# Interface mutations in a minibinder for a gastropod CS domain-containing protein

Target, a CS domain-containing protein from Gastropoda: MADFEVPVVTSEDIDLTTARVALVVTGLQITKGIFKKAKPKNGTVDVVFGERSFEVTAEIKGKNGVPKIYKQTIKKLPGLIDKDACTVDYKKDQVILTLKKEEEGSWAVQLSQSGLEQSDD

Starting binder, 93 residues: NKLSEEEREREIEKLESEIEFFEEQTERYFDMRDAYQKKLNYYKEEFKKAGGSDPELKKKVKDASDNYKFRDKNYYNSKRKLKSLKREKAELQ

Binder helix 1 lies across the target's strands, meeting T10, E12, R20, A22, V24, K91 and Q94 along with loop residues V8, T26 and D93. Helix 2 reaches target D13 and the helical residues A108 and S112.

All structures and binding effects here are computed predictions, not measurements. Each variant is compared with the parent, the best design up to that point. Residues belong to the binder unless assigned to the target.

## 1. F21->H/R28->L

In helix 1, F21 rests against target T10, A22, V24 and Q94, and R28 forms a salt bridge with target E12. The pair sharply lowers predicted affinity. No reliable complex emerges; a more polar ring and a lost charge pair could both contribute.

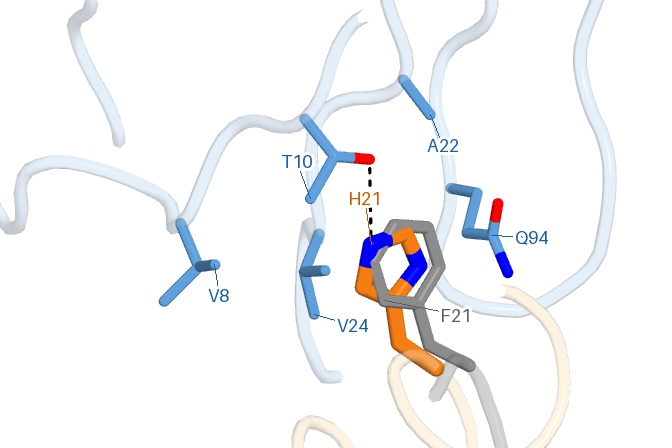
F21->H near target T10, A22 and V24, with the old side chain gray, the new one orange and target residues blue. In every panel, a dashed line is a polar contact in that particular model; the description keeps to bonds found in a majority of the models.

## 2. E18->P/E24->K

E18 touches target V8, while E24 pairs with target K91 and hydrogen-bonds to Q94. As modeled, the mutations severely impair binding. The pose is uncertain, but proline may disrupt helix 1, and lysine may repel target K91.

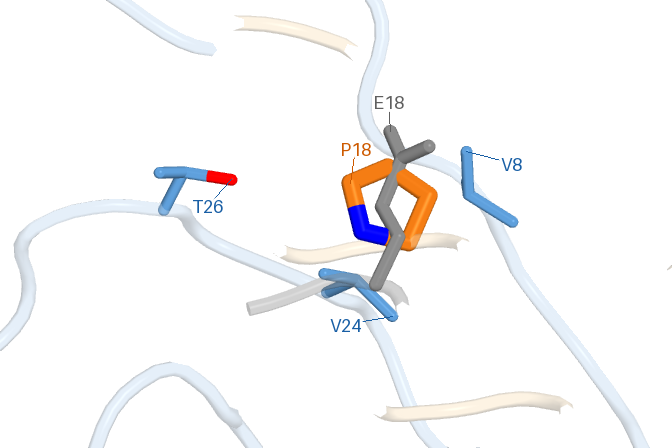
E18->P near target V8, V24 and T26.

## 3. R33->K

R33, in helix 1, has no lasting target contact. The mutation appears to have little effect on predicted binding, and the parent stays. Lysine keeps the charge and likewise stays clear of the interface.

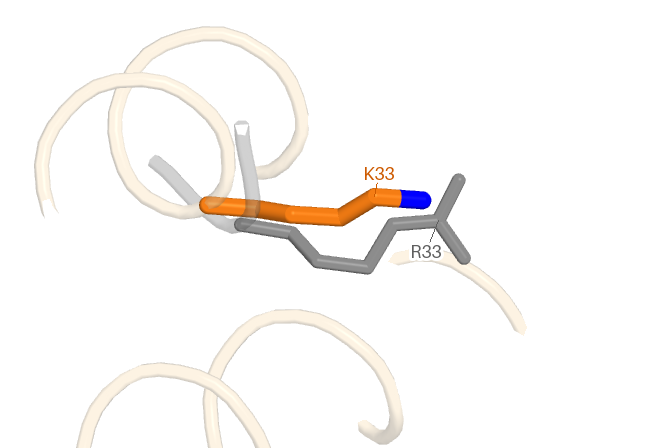
R33->K, with no target residue close enough to draw.

## 4. E13->Q/F22->I/A50->S/V61->I

E13 touches target T26, and F22 covers target V8 and T10; A50 and V61 lie off the interface. Predicted binding is far down. Q13 keeps its contact, but I22 loses its hold, and S17 shifts its hydrogen bond from target T26 to D93. Losing the aromatic ring is a plausible, unisolated cause.

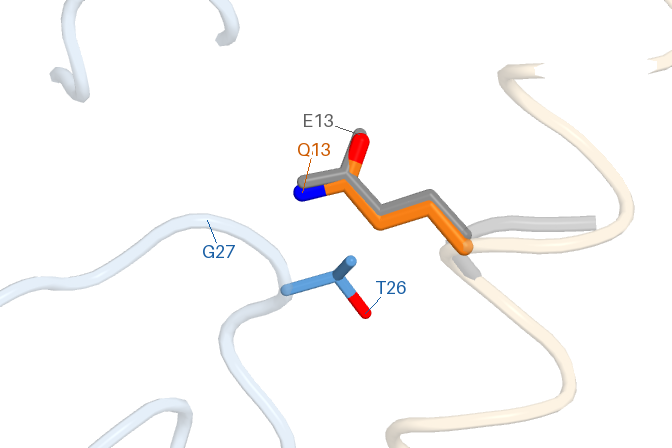
E13->Q near target T26 and G27.

## 5. Y29->E

Y29, in helix 1, leans against target E12. The predicted outcome is a large loss of affinity. The binder has no dependable placement, so the structure offers no explanation.

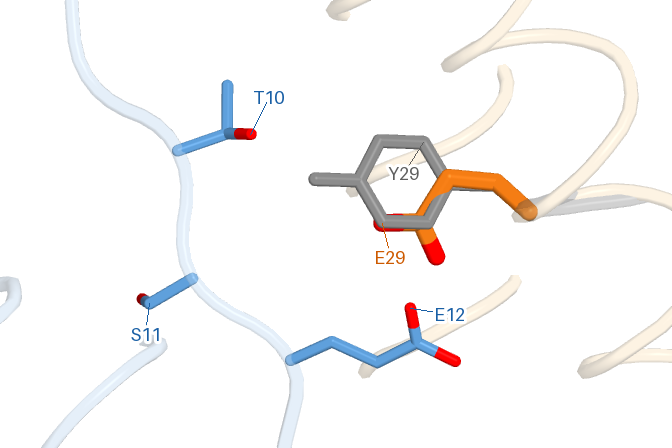
Y29->E near target T10, S11 and E12.

## 6. S17->R

S17 sits against target T26 and D93, hydrogen-bonding to the threonine. Per the model, the mutation probably lowers affinity greatly. No convincing pose remains, perhaps because arginine is too bulky for this close approach.

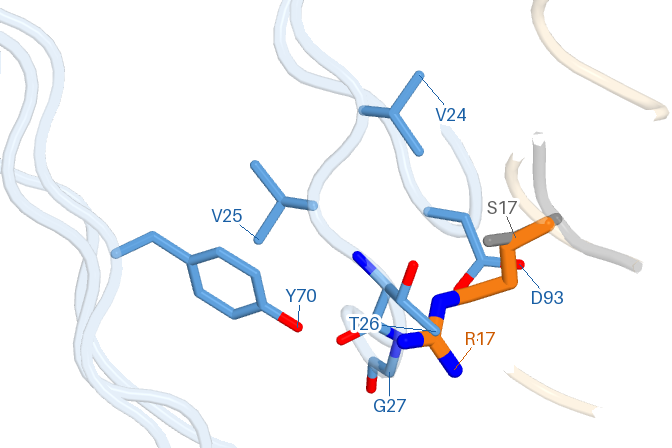
S17->R laid onto the parent's pose, near target V24, T26 and D93.

## 7. F21->D/Q25->E/R28->Q/R71->A

F21 covers the patch around target V24, Q25 hydrogen-bonds to target T10 and R20, R28 pairs with target E12, and R71 bonds to the target's D13 backbone. The set steeply lowers predicted affinity. Docking is unreliable; charge on a largely nonpolar patch is one of several possible causes.

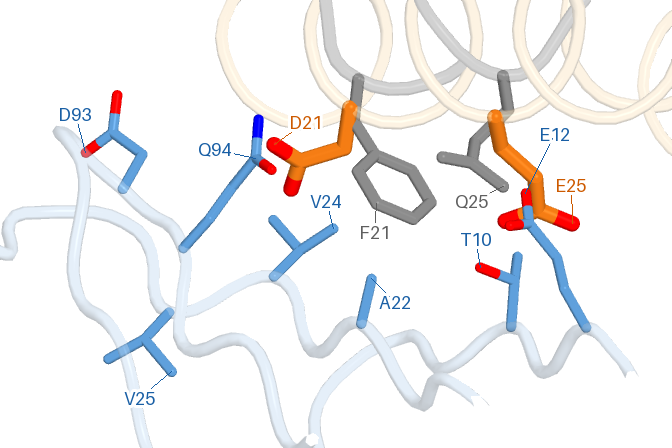
F21->D and Q25->E laid onto the parent's pose, near target T10, E12 and V24.

## 8. Y29->I

This mutation replaces the ring beside target E12 with a branched aliphatic group. In the model, it strongly impairs binding. The pose is again uncertain, and hydrophobicity alone seems insufficient here.

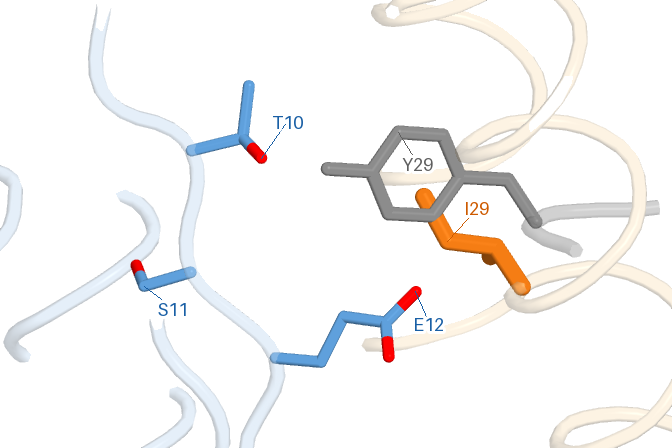
Y29->I near target T10, S11 and E12.

## 9. Y29->D

Here a short acidic side chain replaces the tyrosine touching target E12. It appears to improve predicted binding, and the variant becomes the parent. D29 makes no steady contact, but Y36 gains a hydrogen bond to the target's I14 backbone, D66 meets target V109, and Q25 settles against target T10. The binder may seat differently, though the contacts do not explain why aspartate and glutamate diverge.

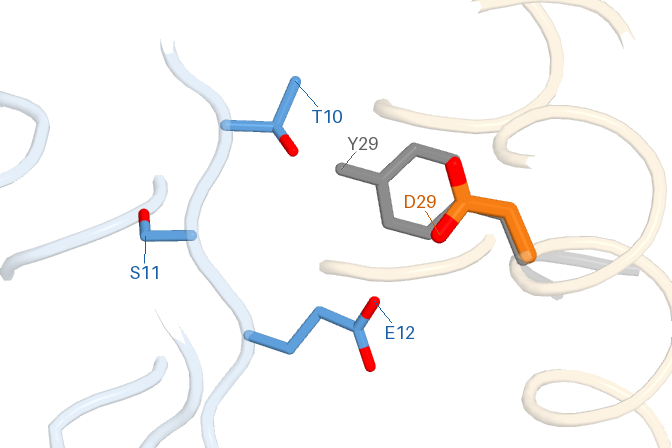
Y29->D near target T10, S11 and E12.

## 10. E13->R/F21->Y

E13 touches target T26, and F21 occupies the patch around target A22 and V24. Predicted binding falls steeply. R13 only grazes target T26, while Y21 keeps the ring contacts and adds a hydrogen bond to target T10. D29 also approaches the like-charged target E12. Burying a hydroxyl may be costly, but neither mutation is isolated.

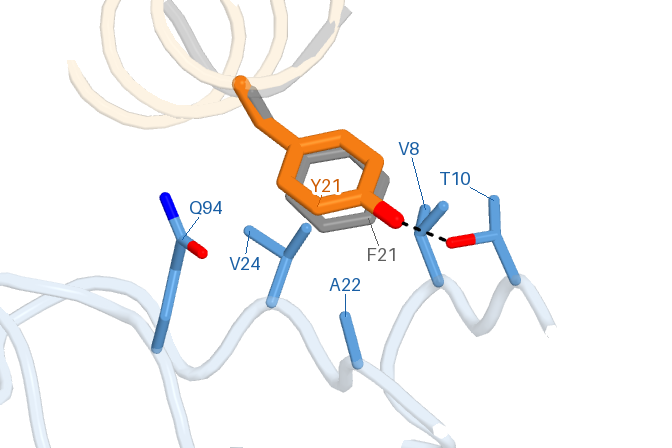
F21->Y near target T10, A22, V24 and Q94.

## 11. F70->Y/R71->E

In helix 2, F70 contacts target E12, A108, L111 and S112, and R71 now forms a salt bridge with target E12. The prediction is a large gain of affinity, making this the parent. Y70 keeps the contacts with the target helix and hydrogen-bonds to the side chain and backbone of target S11. E71 bonds to the target's D13 backbone, and M32 reaches target I14. Polar anchoring along the strand probably helps, though the credit cannot be divided.

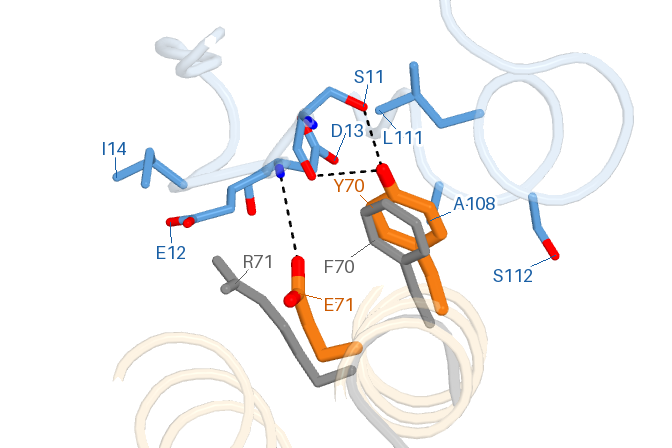
F70->Y and R71->E near target S11, D13, A108 and S112.

## 12. Y70->V

Y70 bridges target S11 and the target helix. Per the model, valine probably lowers affinity substantially. It still touches target A108 and S112 but loses L111 and the S11 hydrogen bonds, suggesting that this position needs a long reach.

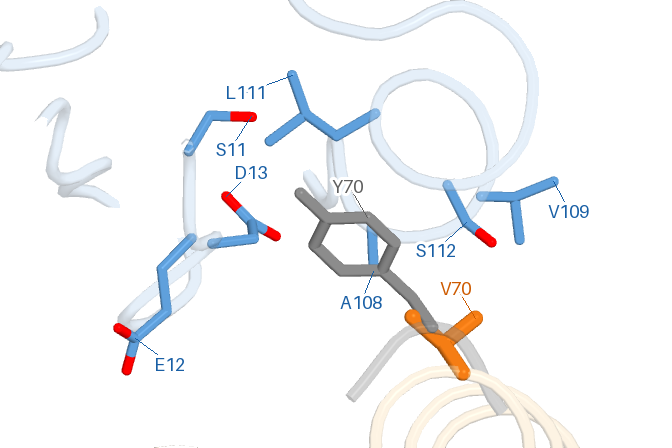
Y70->V near target S11, A108, L111 and S112.

## 13. S17->A/N67->M

S17 hydrogen-bonds to target T26, and N67, in helix 2, to target D13 and S106. Together the mutations lower predicted affinity. A17 and M67 stay in contact, with methionine reaching target D15, but neither retains those bonds. Y36 and N74 also lose bonds to the target backbone, so weaker polar anchoring may be responsible.

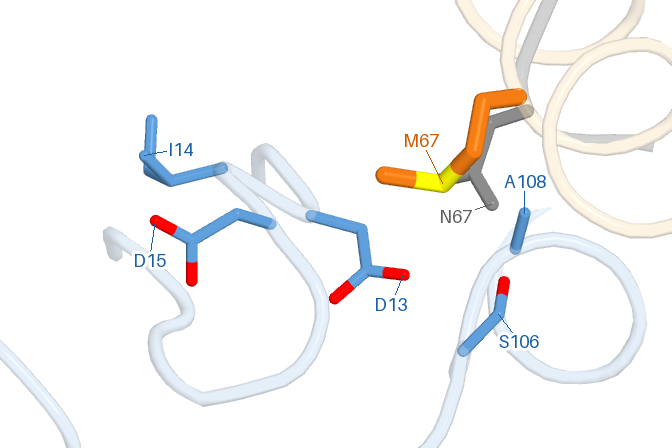
N67->M near target D13, D15 and S106.

## 14. F21->L/R28->E

F21 lies over target A22 and V24, while R28 pairs with target E12 beside R20. The modeled effect is severely impaired binding. No trustworthy pose results; leucine may cover the patch poorly, and glutamate may repel target E12.

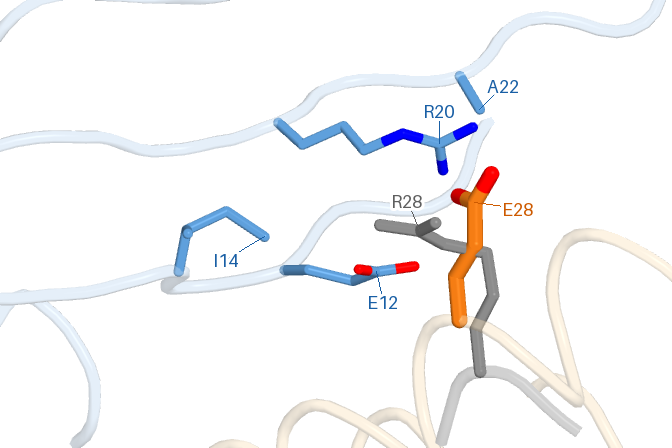
R28->E laid onto the parent's pose, near target E12 and R20.

## 15. F21->Y/R28->E/Y36->H/K73->L

Besides the F21 patch and R28 salt bridge, these mutations involve hydrogen bonds to the target backbone, from Y36 to D13 and I14 and from K73 to S112. They appear to weaken predicted binding greatly. The complex is poorly defined, as in the earlier variants altering both F21 and R28.

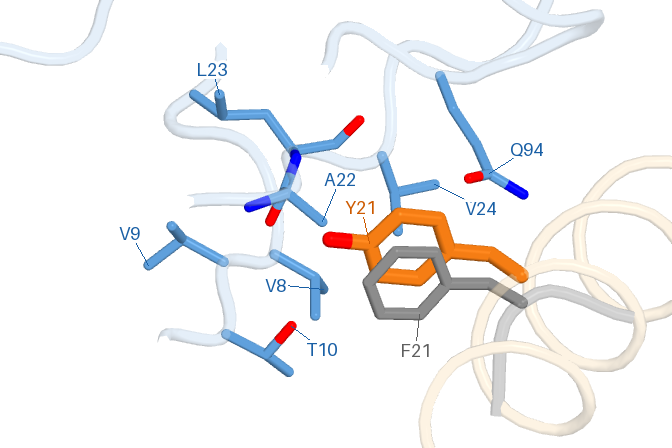
F21->Y laid onto the parent's pose, near target T10, A22 and V24.

## 16. Y36->H

Y36, in helix 1, bonds to the backbone of target D13 and I14. Predicted binding is essentially flat, and the parent stays. H36 keeps the D13 bond, while N67 gains one to that same backbone and D63 meets target L16, possibly offsetting the lost I14 bond.

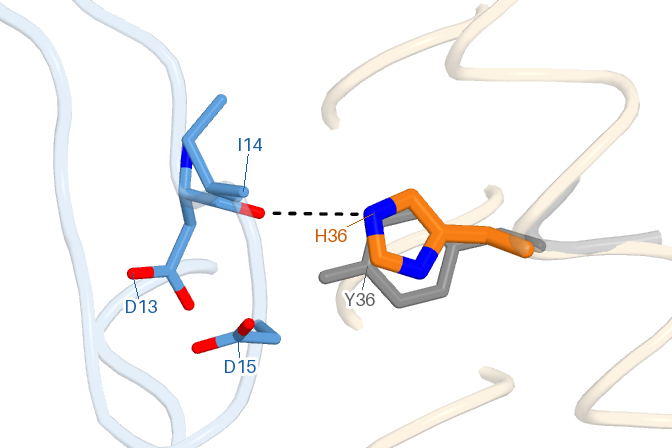
Y36->H near target D13, I14 and D15.

## 17. S17->A/Y36->H

S17 hydrogen-bonds to target T26, and Y36 to the target's D13 and I14 backbone. The prediction is little change in affinity, so neither mutation is kept. A17 still fits against target T26 and D93, and H36 holds target D13. The serine hydroxyl seems dispensable, which points tentatively to N67->M in variant 13.

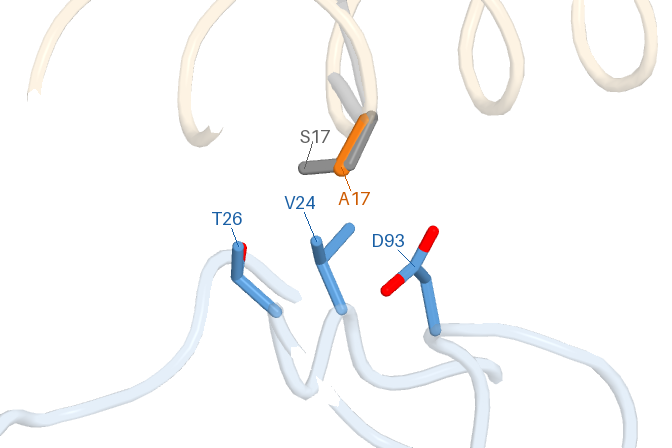
S17->A near target V24, T26 and D93.

## 18. D29->F/M32->L/Y36->H/N67->M

D29 sits near the like-charged target E12, M32 touches target I14, Y36 bonds to the target's D13 and I14 backbone, and N67 bonds to target D13 and S106. Per the model, the set probably boosts affinity, and all four are kept. F29 covers target T10 and E12, L32 meets target E12 and I14, and H36 retains the D13 bond. M67 spreads across target D13, D15, L16, S106 and A108. Broader packing and relief of repulsion may explain the gain, but variant 13 cautions against crediting methionine alone.

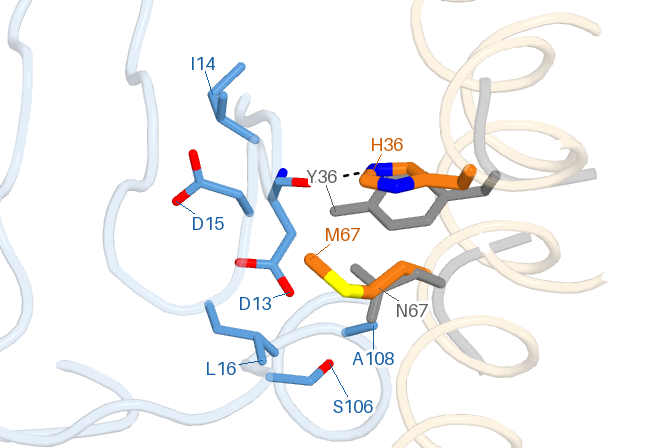
N67->M and Y36->H near target D13, D15, L16 and S106.

## Final design

Variant 18 is the best overall, with a confidently modeled interface and far stronger predicted binding than the start. It carries Y29->F/M32->L/Y36->H/N67->M/F70->Y/R71->E.

Final sequence: NKLSEEEREREIEKLESEIEFFEEQTERFFDLRDAHQKKLNYYKEEFKKAGGSDPELKKKVKDASDMYKYEDKNYYNSKRKLKSLKREKAELQ

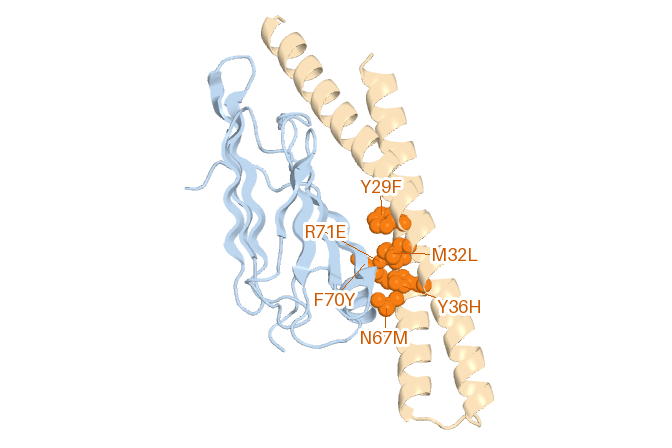
The final complex, with the target pale blue, the binder pale orange and side chains that differ from the start as orange spheres.

## What the predictions favor

On helix 1, the predictions favor a small residue at 17 and phenylalanines at 21 and 22 over the target's V8, T10, A22 and V24 surface. E24, Q25 and R28 supply polar partners for target K91, T10 and E12. Support for keeping F21, F22, E24, Q25 and R28 comes only from combined mutations. Position 36 accepts tyrosine or histidine as a backbone partner.

On helix 2, the best-supported anchor is Y70, which joins target S11 to the target helix, with E71, K73 and N74 adding backbone hydrogen bonds. F29, L32 and M67 are favored as a group.

The predictions argue against arginine at 17, valine at 70, and glutamate or isoleucine at 29. Less directly, they discourage proline within helix 1, replacing F21, and reversing the charges at 24 or 28.